# Minibinder design review: the BAF250 C-terminal domain

The target is the C-terminal domain of the SWI/SNF-like complex subunit BAF250: LLRFLRDRKSAVCREMAVVLLASLAQGHSLAARAIALQERSIGDLLGFLEDSLAAAQCQKSQAGLVHEQNAPCEPASVDMMRRAARALLALAEVDESRSQFTLHESRLLDISVSPAVDSLVSQVICEVLFLIARP

The starting design is an 87-residue minibinder: QSYFEHLKNIAKMAIKEAKETIKEGEEKMKKDGFDPEIEKLIKEIKKLIKEVKKEMKEEDSEAAKRALQTLIKSLIRLILRLRRALQ

Predicted starting complex, target first:
């Protein structure tokens, strides 16, 4: 499953992995725990968000050159970014995941203030940051 | 919704969290005694809150956006340091 999330050459594979990971993490506490304890799951979800934000920023820069031809990517990218953010929040509720999230603190901060980020995604990422710091 | 307005919304969230964390730090020091690291962090966070609020009142410009972005990240980092010190 994480192998598909790391496949930067196929947006369909990455998005399917995000949908499955988000559904598992939000729907079942044992699954959320298993995913959170995987060494690369948090990093790979953040990589998906970072790559999606980079793609969105590139499309905005090209808007004057390629008129509105990227519409399917924009709607799907926002919904998928929201799903990835909610998956991260579900994983952050697993106490054993805090050390893994702490390793990625700077990435979380950069995403939260990114120019391309959806406001709901940014809000959820801030909630992750505040959650992992609580006693 | 402009990027500058987005940054102001994130700043509002961070300020709210900062105020809650400051209260927790002050309560801990009343219960467990004075802690210089907690007091230092509270003072720095209060200073950053003032700077963030000042930048939120500025006109939307590239300089204002960069300043607010930097201040928000600094404020959140200090909030997290304070929470770790409370553990």

The site is largely helical. Target residues Leu109, Val113, Cys126, Leu129, Phe130 and Ala133 offer nonpolar surface, while Glu105, Asp110 and Arg134 supply charges. The binder meets them with helices 1 and 3. Residues numbered above 87 always belong to the target.

All structures and binding outcomes here are computed rather than measured. Each round applies its replacements to the incumbent, the best design so far.

## Helix 3 and its neighbors

In round 1, the predicted affinity conferred by Arg83→Met + Gln87→His exceeds that of the starting design. Near the end of helix 3, Arg83 sits close to the target's Arg134. Methionine removes that pairing of positive charges and reaches Phe130, a plausible source of the gain. In the tail, His87 keeps contact with Pro135 but gives up a hydrogen bond to Ala133's backbone. Elsewhere, binder Glu24 gains a salt bridge to Arg134, and Ile79 and Leu80 meet Phe130. Both replacements carry forward, their contributions unseparated.

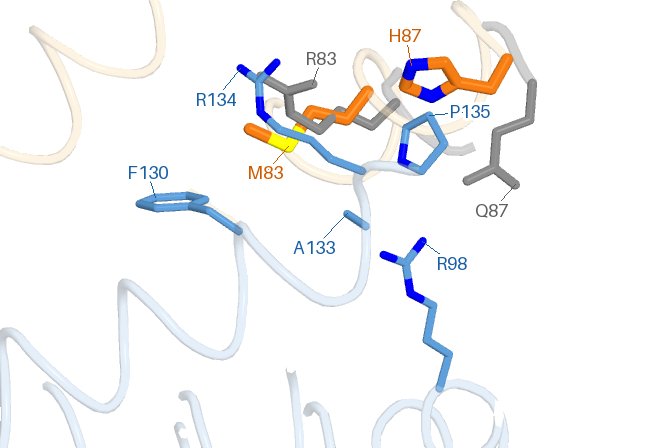
Arg83→Met + Gln87→His near target Phe130, Arg134 and Pro135, with old side chains gray, new ones orange and target residues blue. Each close-up shows one of several predicted models, with close polar atoms joined by dashes; the text goes by what most predictions agree on, which may be fewer bonds.

Round 2 brings Ala14→Gly + Arg84→His, and predicted binding deteriorates sharply. Histidine loses arginine's salt bridge to target Glu105 and its contact with Ala133. Position 14 has no steady contact either way, though glycine could destabilize helix 1.

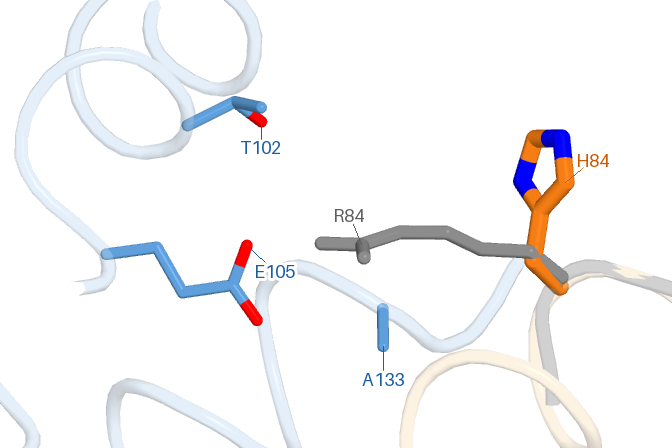
Arg84→His near target Thr102, Glu105 and Ala133.

In round 3, Lys16→Arg + Gln69→Met is expected to leave the complex about as strong as before. Position 16 on helix 1 stays clear of the target, and methionine lies against Val113 as glutamine does. The more hydrophobic side chain brings no evident benefit, and the incumbent stays.

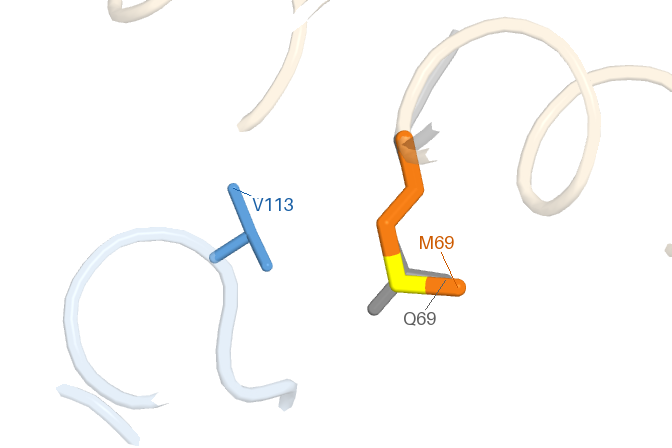
Gln69→Met beside target Val113.

Round 4, Lys46→Gln + Ile79→Val, yields a binder predicted to grip about as firmly as the incumbent. Position 46 on helix 2 is outside the interface. The shorter Val79 only grazes target Phe130, suggesting that isoleucine's fuller contact is dispensable. Neither replacement is kept.

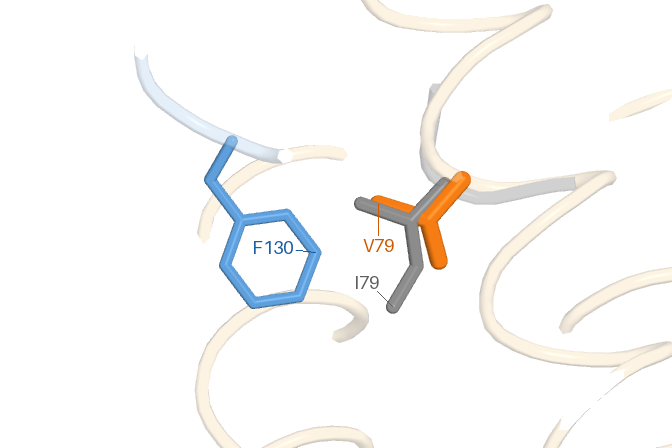
Ile79→Val beside target Phe130.

In round 5, the modelled affinity of Leu80→Trp + Arg84→Lys trails the incumbent's by a wide margin. Despite its bulk, tryptophan loses leucine's contact with target Phe130, and binder Met83 loses that ring too. Lysine retains the positive charge but not the salt bridge to Glu105. Poor fit at 80 and shorter reach at 84 could both contribute.

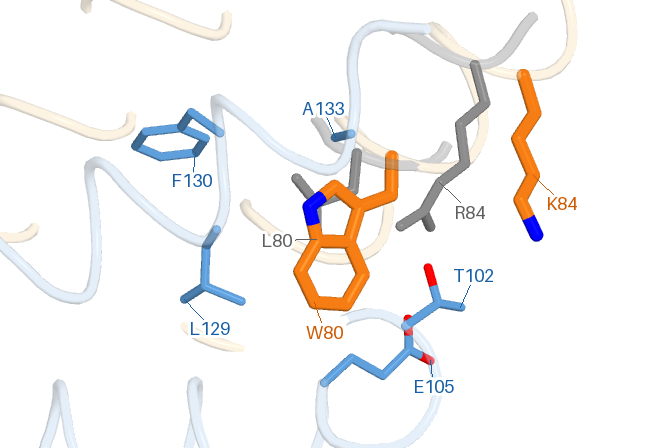
Leu80→Trp + Arg84→Lys near target Glu105, Leu129, Phe130 and Ala133.

## Around target Val113

For round 6, Tyr3→Phe + Ile72→Leu, the takeaway is that predicted binding deteriorates. At the start of helix 1, phenylalanine still lies along target Val113, Ser114 and Pro115, but lacks the hydroxyl for tyrosine's hydrogen bond to the Val113 backbone. Position 72 on helix 3 only brushes Val113 in either form. The cost may come from the missing bond or from leucine's different shape.

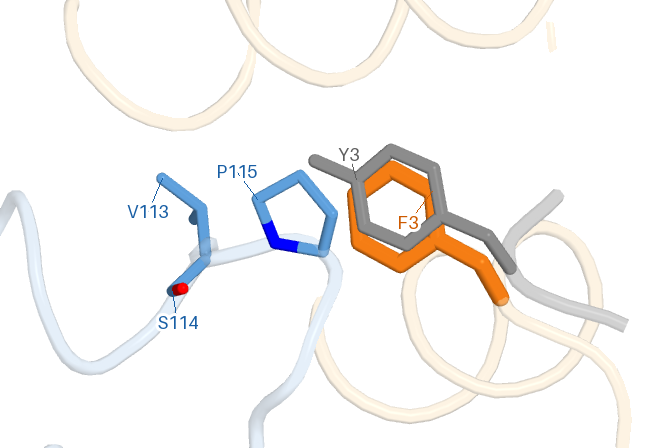
Tyr3→Phe beside target Val113, Ser114 and Pro115.

In round 7, Tyr3→Leu + Lys73→His is expected to weaken the complex greatly. Leu3 retains only Pro135's upstream counterpart at the site, Pro115, losing Ser114 and the backbone hydrogen bond. On helix 3, His73 trades the salt bridge to target Asp110 and contact with Val113 for contact with Leu109. Losing both polar attachments together may explain the large drop.

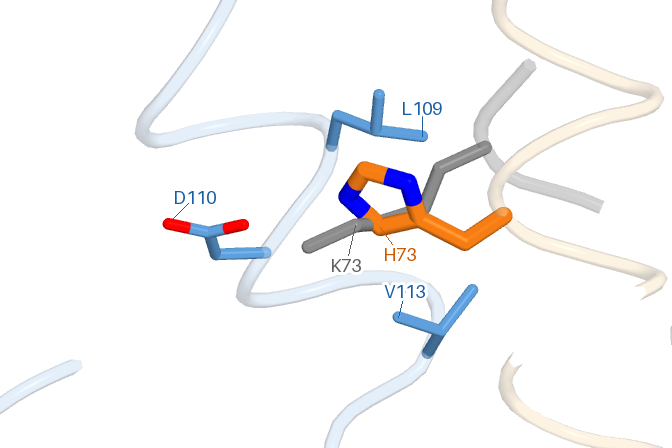
Lys73→His near target Leu109, Asp110 and Val113.

## The target's helical face

Round 8, Met13→Ala + Glu17→Asp, yields a binder modelled to grip far less firmly. In the middle of helix 1, alanine cannot reach target Gln123 and Cys126 as methionine does. Aspartate still touches Phe130 but, being shorter than glutamate, misses the incumbent's salt bridge from this position to Arg134.

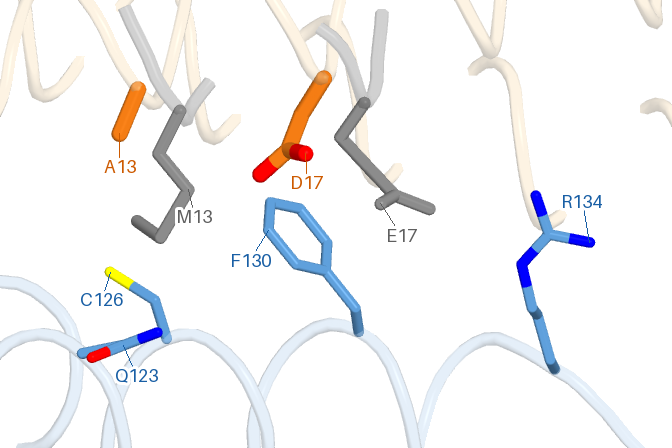
Met13→Ala + Glu17→Asp near target Gln123, Cys126, Phe130 and Arg134.

In round 9, the computed affinity conferred by Glu17→Lys + Lys73→Gln roughly equals that of the incumbent, which stays. Lys17 keeps contact with Phe130 without bridging to Arg134, pointing toward Met13 as the more important loss in round 8. Gln73 preserves the Val113 contact and hydrogen-bonds to Asp110, so a neutral partner for that target carboxylate may suffice.

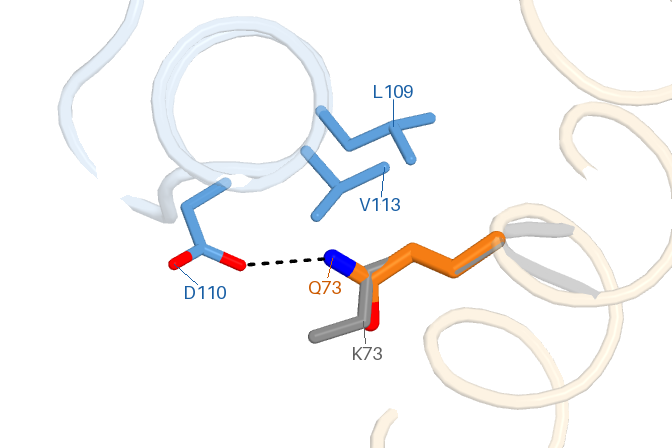
Lys73→Gln near target Leu109, Asp110 and Val113.

Round 10 brings Ile76→Met + Ile79→Glu, and predicted binding falls steeply. Met76 keeps target Leu109 and Phe130 and adds Cys126, while Glu79 still meets Phe130, so the contacts alone do not explain the result. One possibility is the cost of stripping water from a carboxylate beside an aromatic ring.

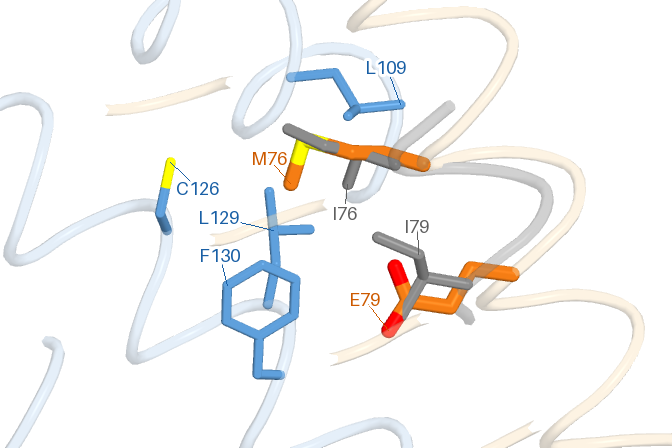
Ile76→Met + Ile79→Glu near target Leu109, Cys126, Leu129 and Phe130.

In round 11, Arg77→Gln + Arg84→Tyr is expected to weaken the complex. Gln77 maintains contact with target Leu109. Tyr84 rests against Ala133 but cannot form a salt bridge with Glu105. Histidine and lysine also lose that bridge, making it a likely common cause, although each comes with another replacement.

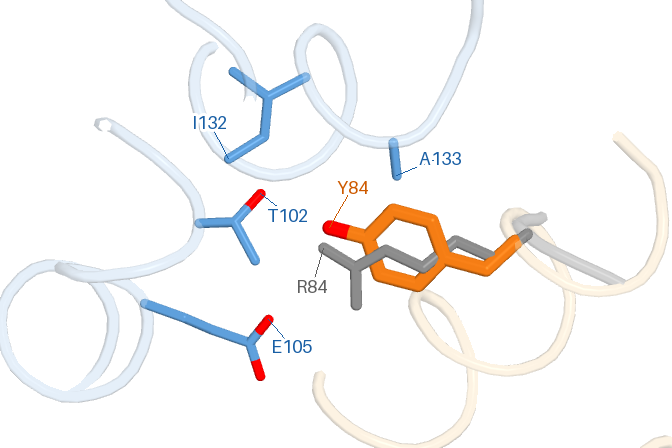
Arg84→Tyr near target Glu105, Ile132 and Ala133.

## Target Arg134 and the other charged margins

Round 12, Thr21→Tyr + Glu24→Lys, yields a binder predicted to hold about as firmly as the incumbent. These helix 1 positions lose, respectively, a hydrogen bond and a salt bridge to target Arg134, which tyrosine merely skims. Neither polar link appears essential. The pair is not adopted.

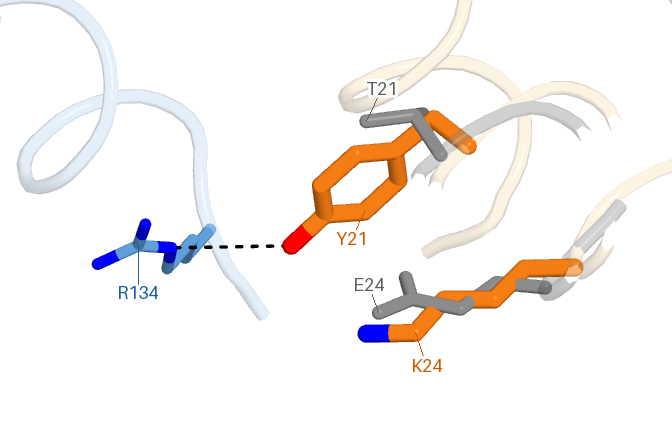
Thr21→Tyr + Glu24→Lys near target Arg134.

In round 13, the predicted affinity of Glu24→Arg + Lys73→Asn falls far below the incumbent's. Arg24 puts a positive charge near target Arg134, turning attraction into likely repulsion. Asn73 touches Leu109 but loses Asp110 and Val113, just as histidine does. Since glutamine keeps both, reach seems to matter more than charge at 73.

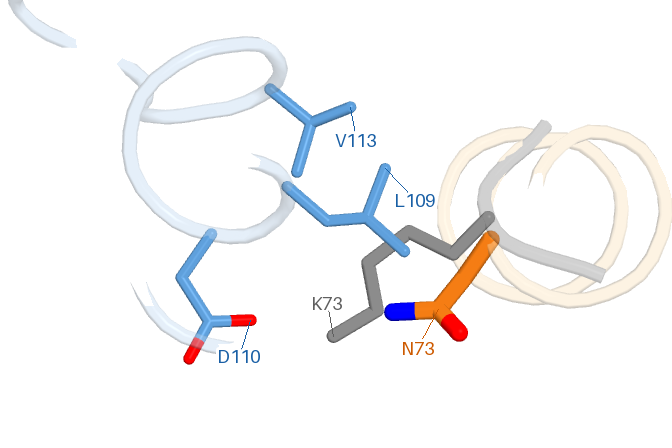
Lys73→Asn near target Leu109, Asp110 and Val113.

For round 14, Leu80→Gly + Met83→His, the takeaway is weaker computed binding. Glycine gives up target Glu105, Leu129 and Phe130 and scarcely reaches Ala133, while His83 also loses Phe130. Binder Arg84 loses its salt bridge as well. Reduced nonpolar coverage and a more flexible helix 3 probably outweigh the contacts gained elsewhere.

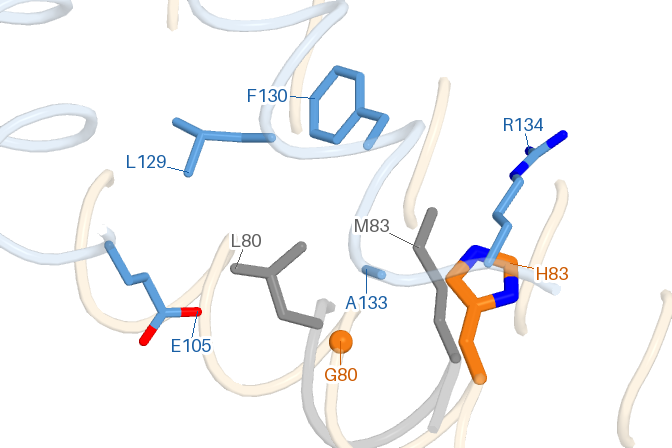
Leu80→Gly + Met83→His near target Glu105, Leu129, Phe130, Ala133 and Arg134.

In round 15, Leu7→Val + Glu24→Arg is expected to loosen the complex. On helix 1, the shorter Val7 no longer reaches target Val113, and Arg24 has no steady contact. Because round 12 tolerates losing the Glu24 salt bridge, position 7 is the likelier cause, though it is not isolated.

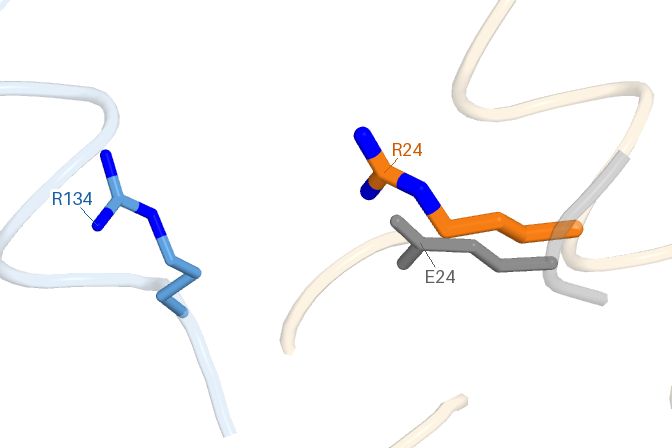
Glu24→Arg near target Arg134.

## The loops bearing target Pro115 and Pro135

Round 16, Thr21→Ala + Glu24→Met, yields a binder predicted to grip less firmly. Both positions lose their polar links to target Arg134, and Met24 settles against Pro135 instead. Those links are also absent in round 12, so the difference may lie in alanine's small size or in binder Met83 losing contact with Phe130 here.

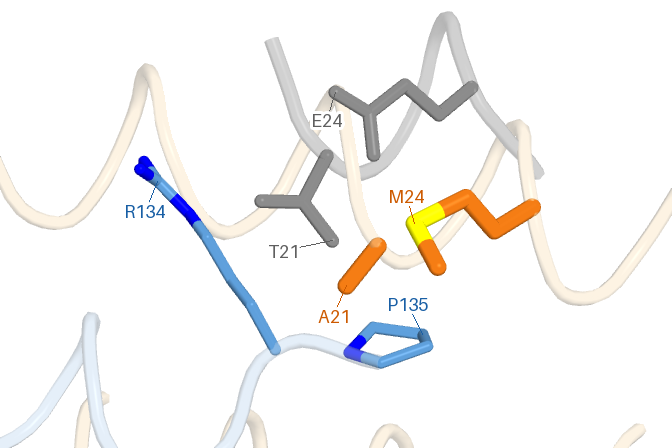
Thr21→Ala + Glu24→Met near target Arg134 and Pro135.

In round 17, the predicted affinity conferred by His6→Asn + Glu24→Met exceeds the incumbent's, and both replacements carry forward. Asn6 on helix 1 keeps target Ser119 but releases Val117, while Met24 again exchanges the Arg134 salt bridge for Pro135. Binder Ile10 gains Gln123 and Cys126, and Met83 gains Pro135. A smaller residue at 6 may let the helix seat more closely. Round 16 shows that Met24 does not guarantee a gain.

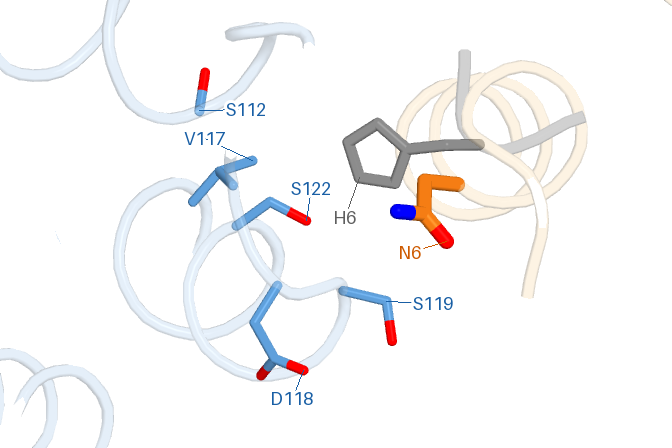
His6→Asn near target Val117, Ser119 and Ser122.

Round 18 brings Tyr3→Phe + His87→Arg, and predicted binding holds roughly steady. Phe3 again loses the hydrogen bond to target Val113. Arg87 gains hydrogen bonds to the backbones of Ile132 and Ala133 but approaches the positively charged Arg98, and binder Asn6 bonds to Val117's backbone. Gains and costs may cancel, and the incumbent stays.

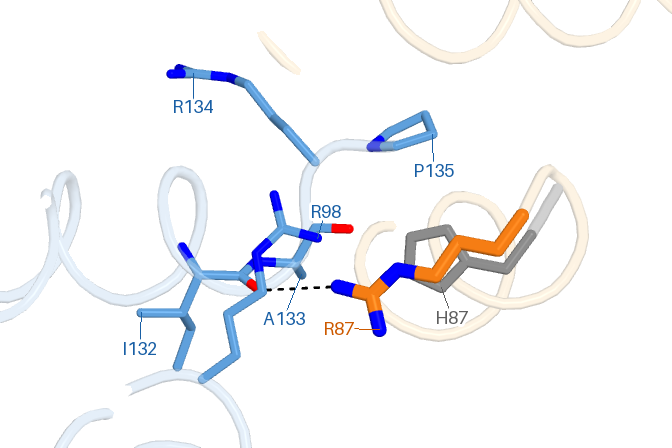
His87→Arg near target Arg98, Ile132, Ala133 and Pro135.

## The whole interface

The best design comes from round 17 and carries His6→Asn + Glu24→Met + Arg83→Met + Gln87→His. It is predicted to bind far better than the start, with a confidently modelled interface.

Its sequence is: QSYFENLKNIAKMAIKEAKETIKMGEEKMKKDGFDPEIEKLIKEIKKLIKEVKKEMKEEDSEAAKRALQTLIKSLIRLILRLMRALH

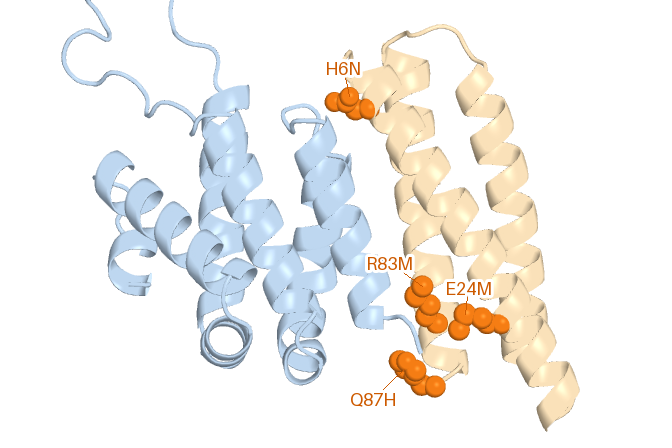
The final complex, with the target pale blue, the binder pale orange and side chains that differ from the start as orange spheres.

The predictions favor substantial nonpolar side chains across the target's helices: binder Leu7 against Val113, Ile10 and Met13 over Gln123 and Cys126, Ile76 against Leu109 and Phe130, and Leu80 against Leu129. Near target Arg134 and Pro135, they favor methionine at 83 and, alongside Asn6, at 24.

Among polar contacts, they favor binder Arg84 for target Glu105, and a long hydrogen-bond donor at 73, lysine or glutamine, for Asp110. Position 3 suits an aromatic ring, with tyrosine the safer choice. The salt bridges from binder positions 17 and 24 to Arg134 appear optional.

Because replacements come in pairs, these preferences remain inferences. The predictions argue against shortening 7, 13 or 73, replacing Arg84, putting tryptophan at 80 or a carboxylate at 79, introducing glycine into the contacting helices, and placing arginine close to the target's Arg134.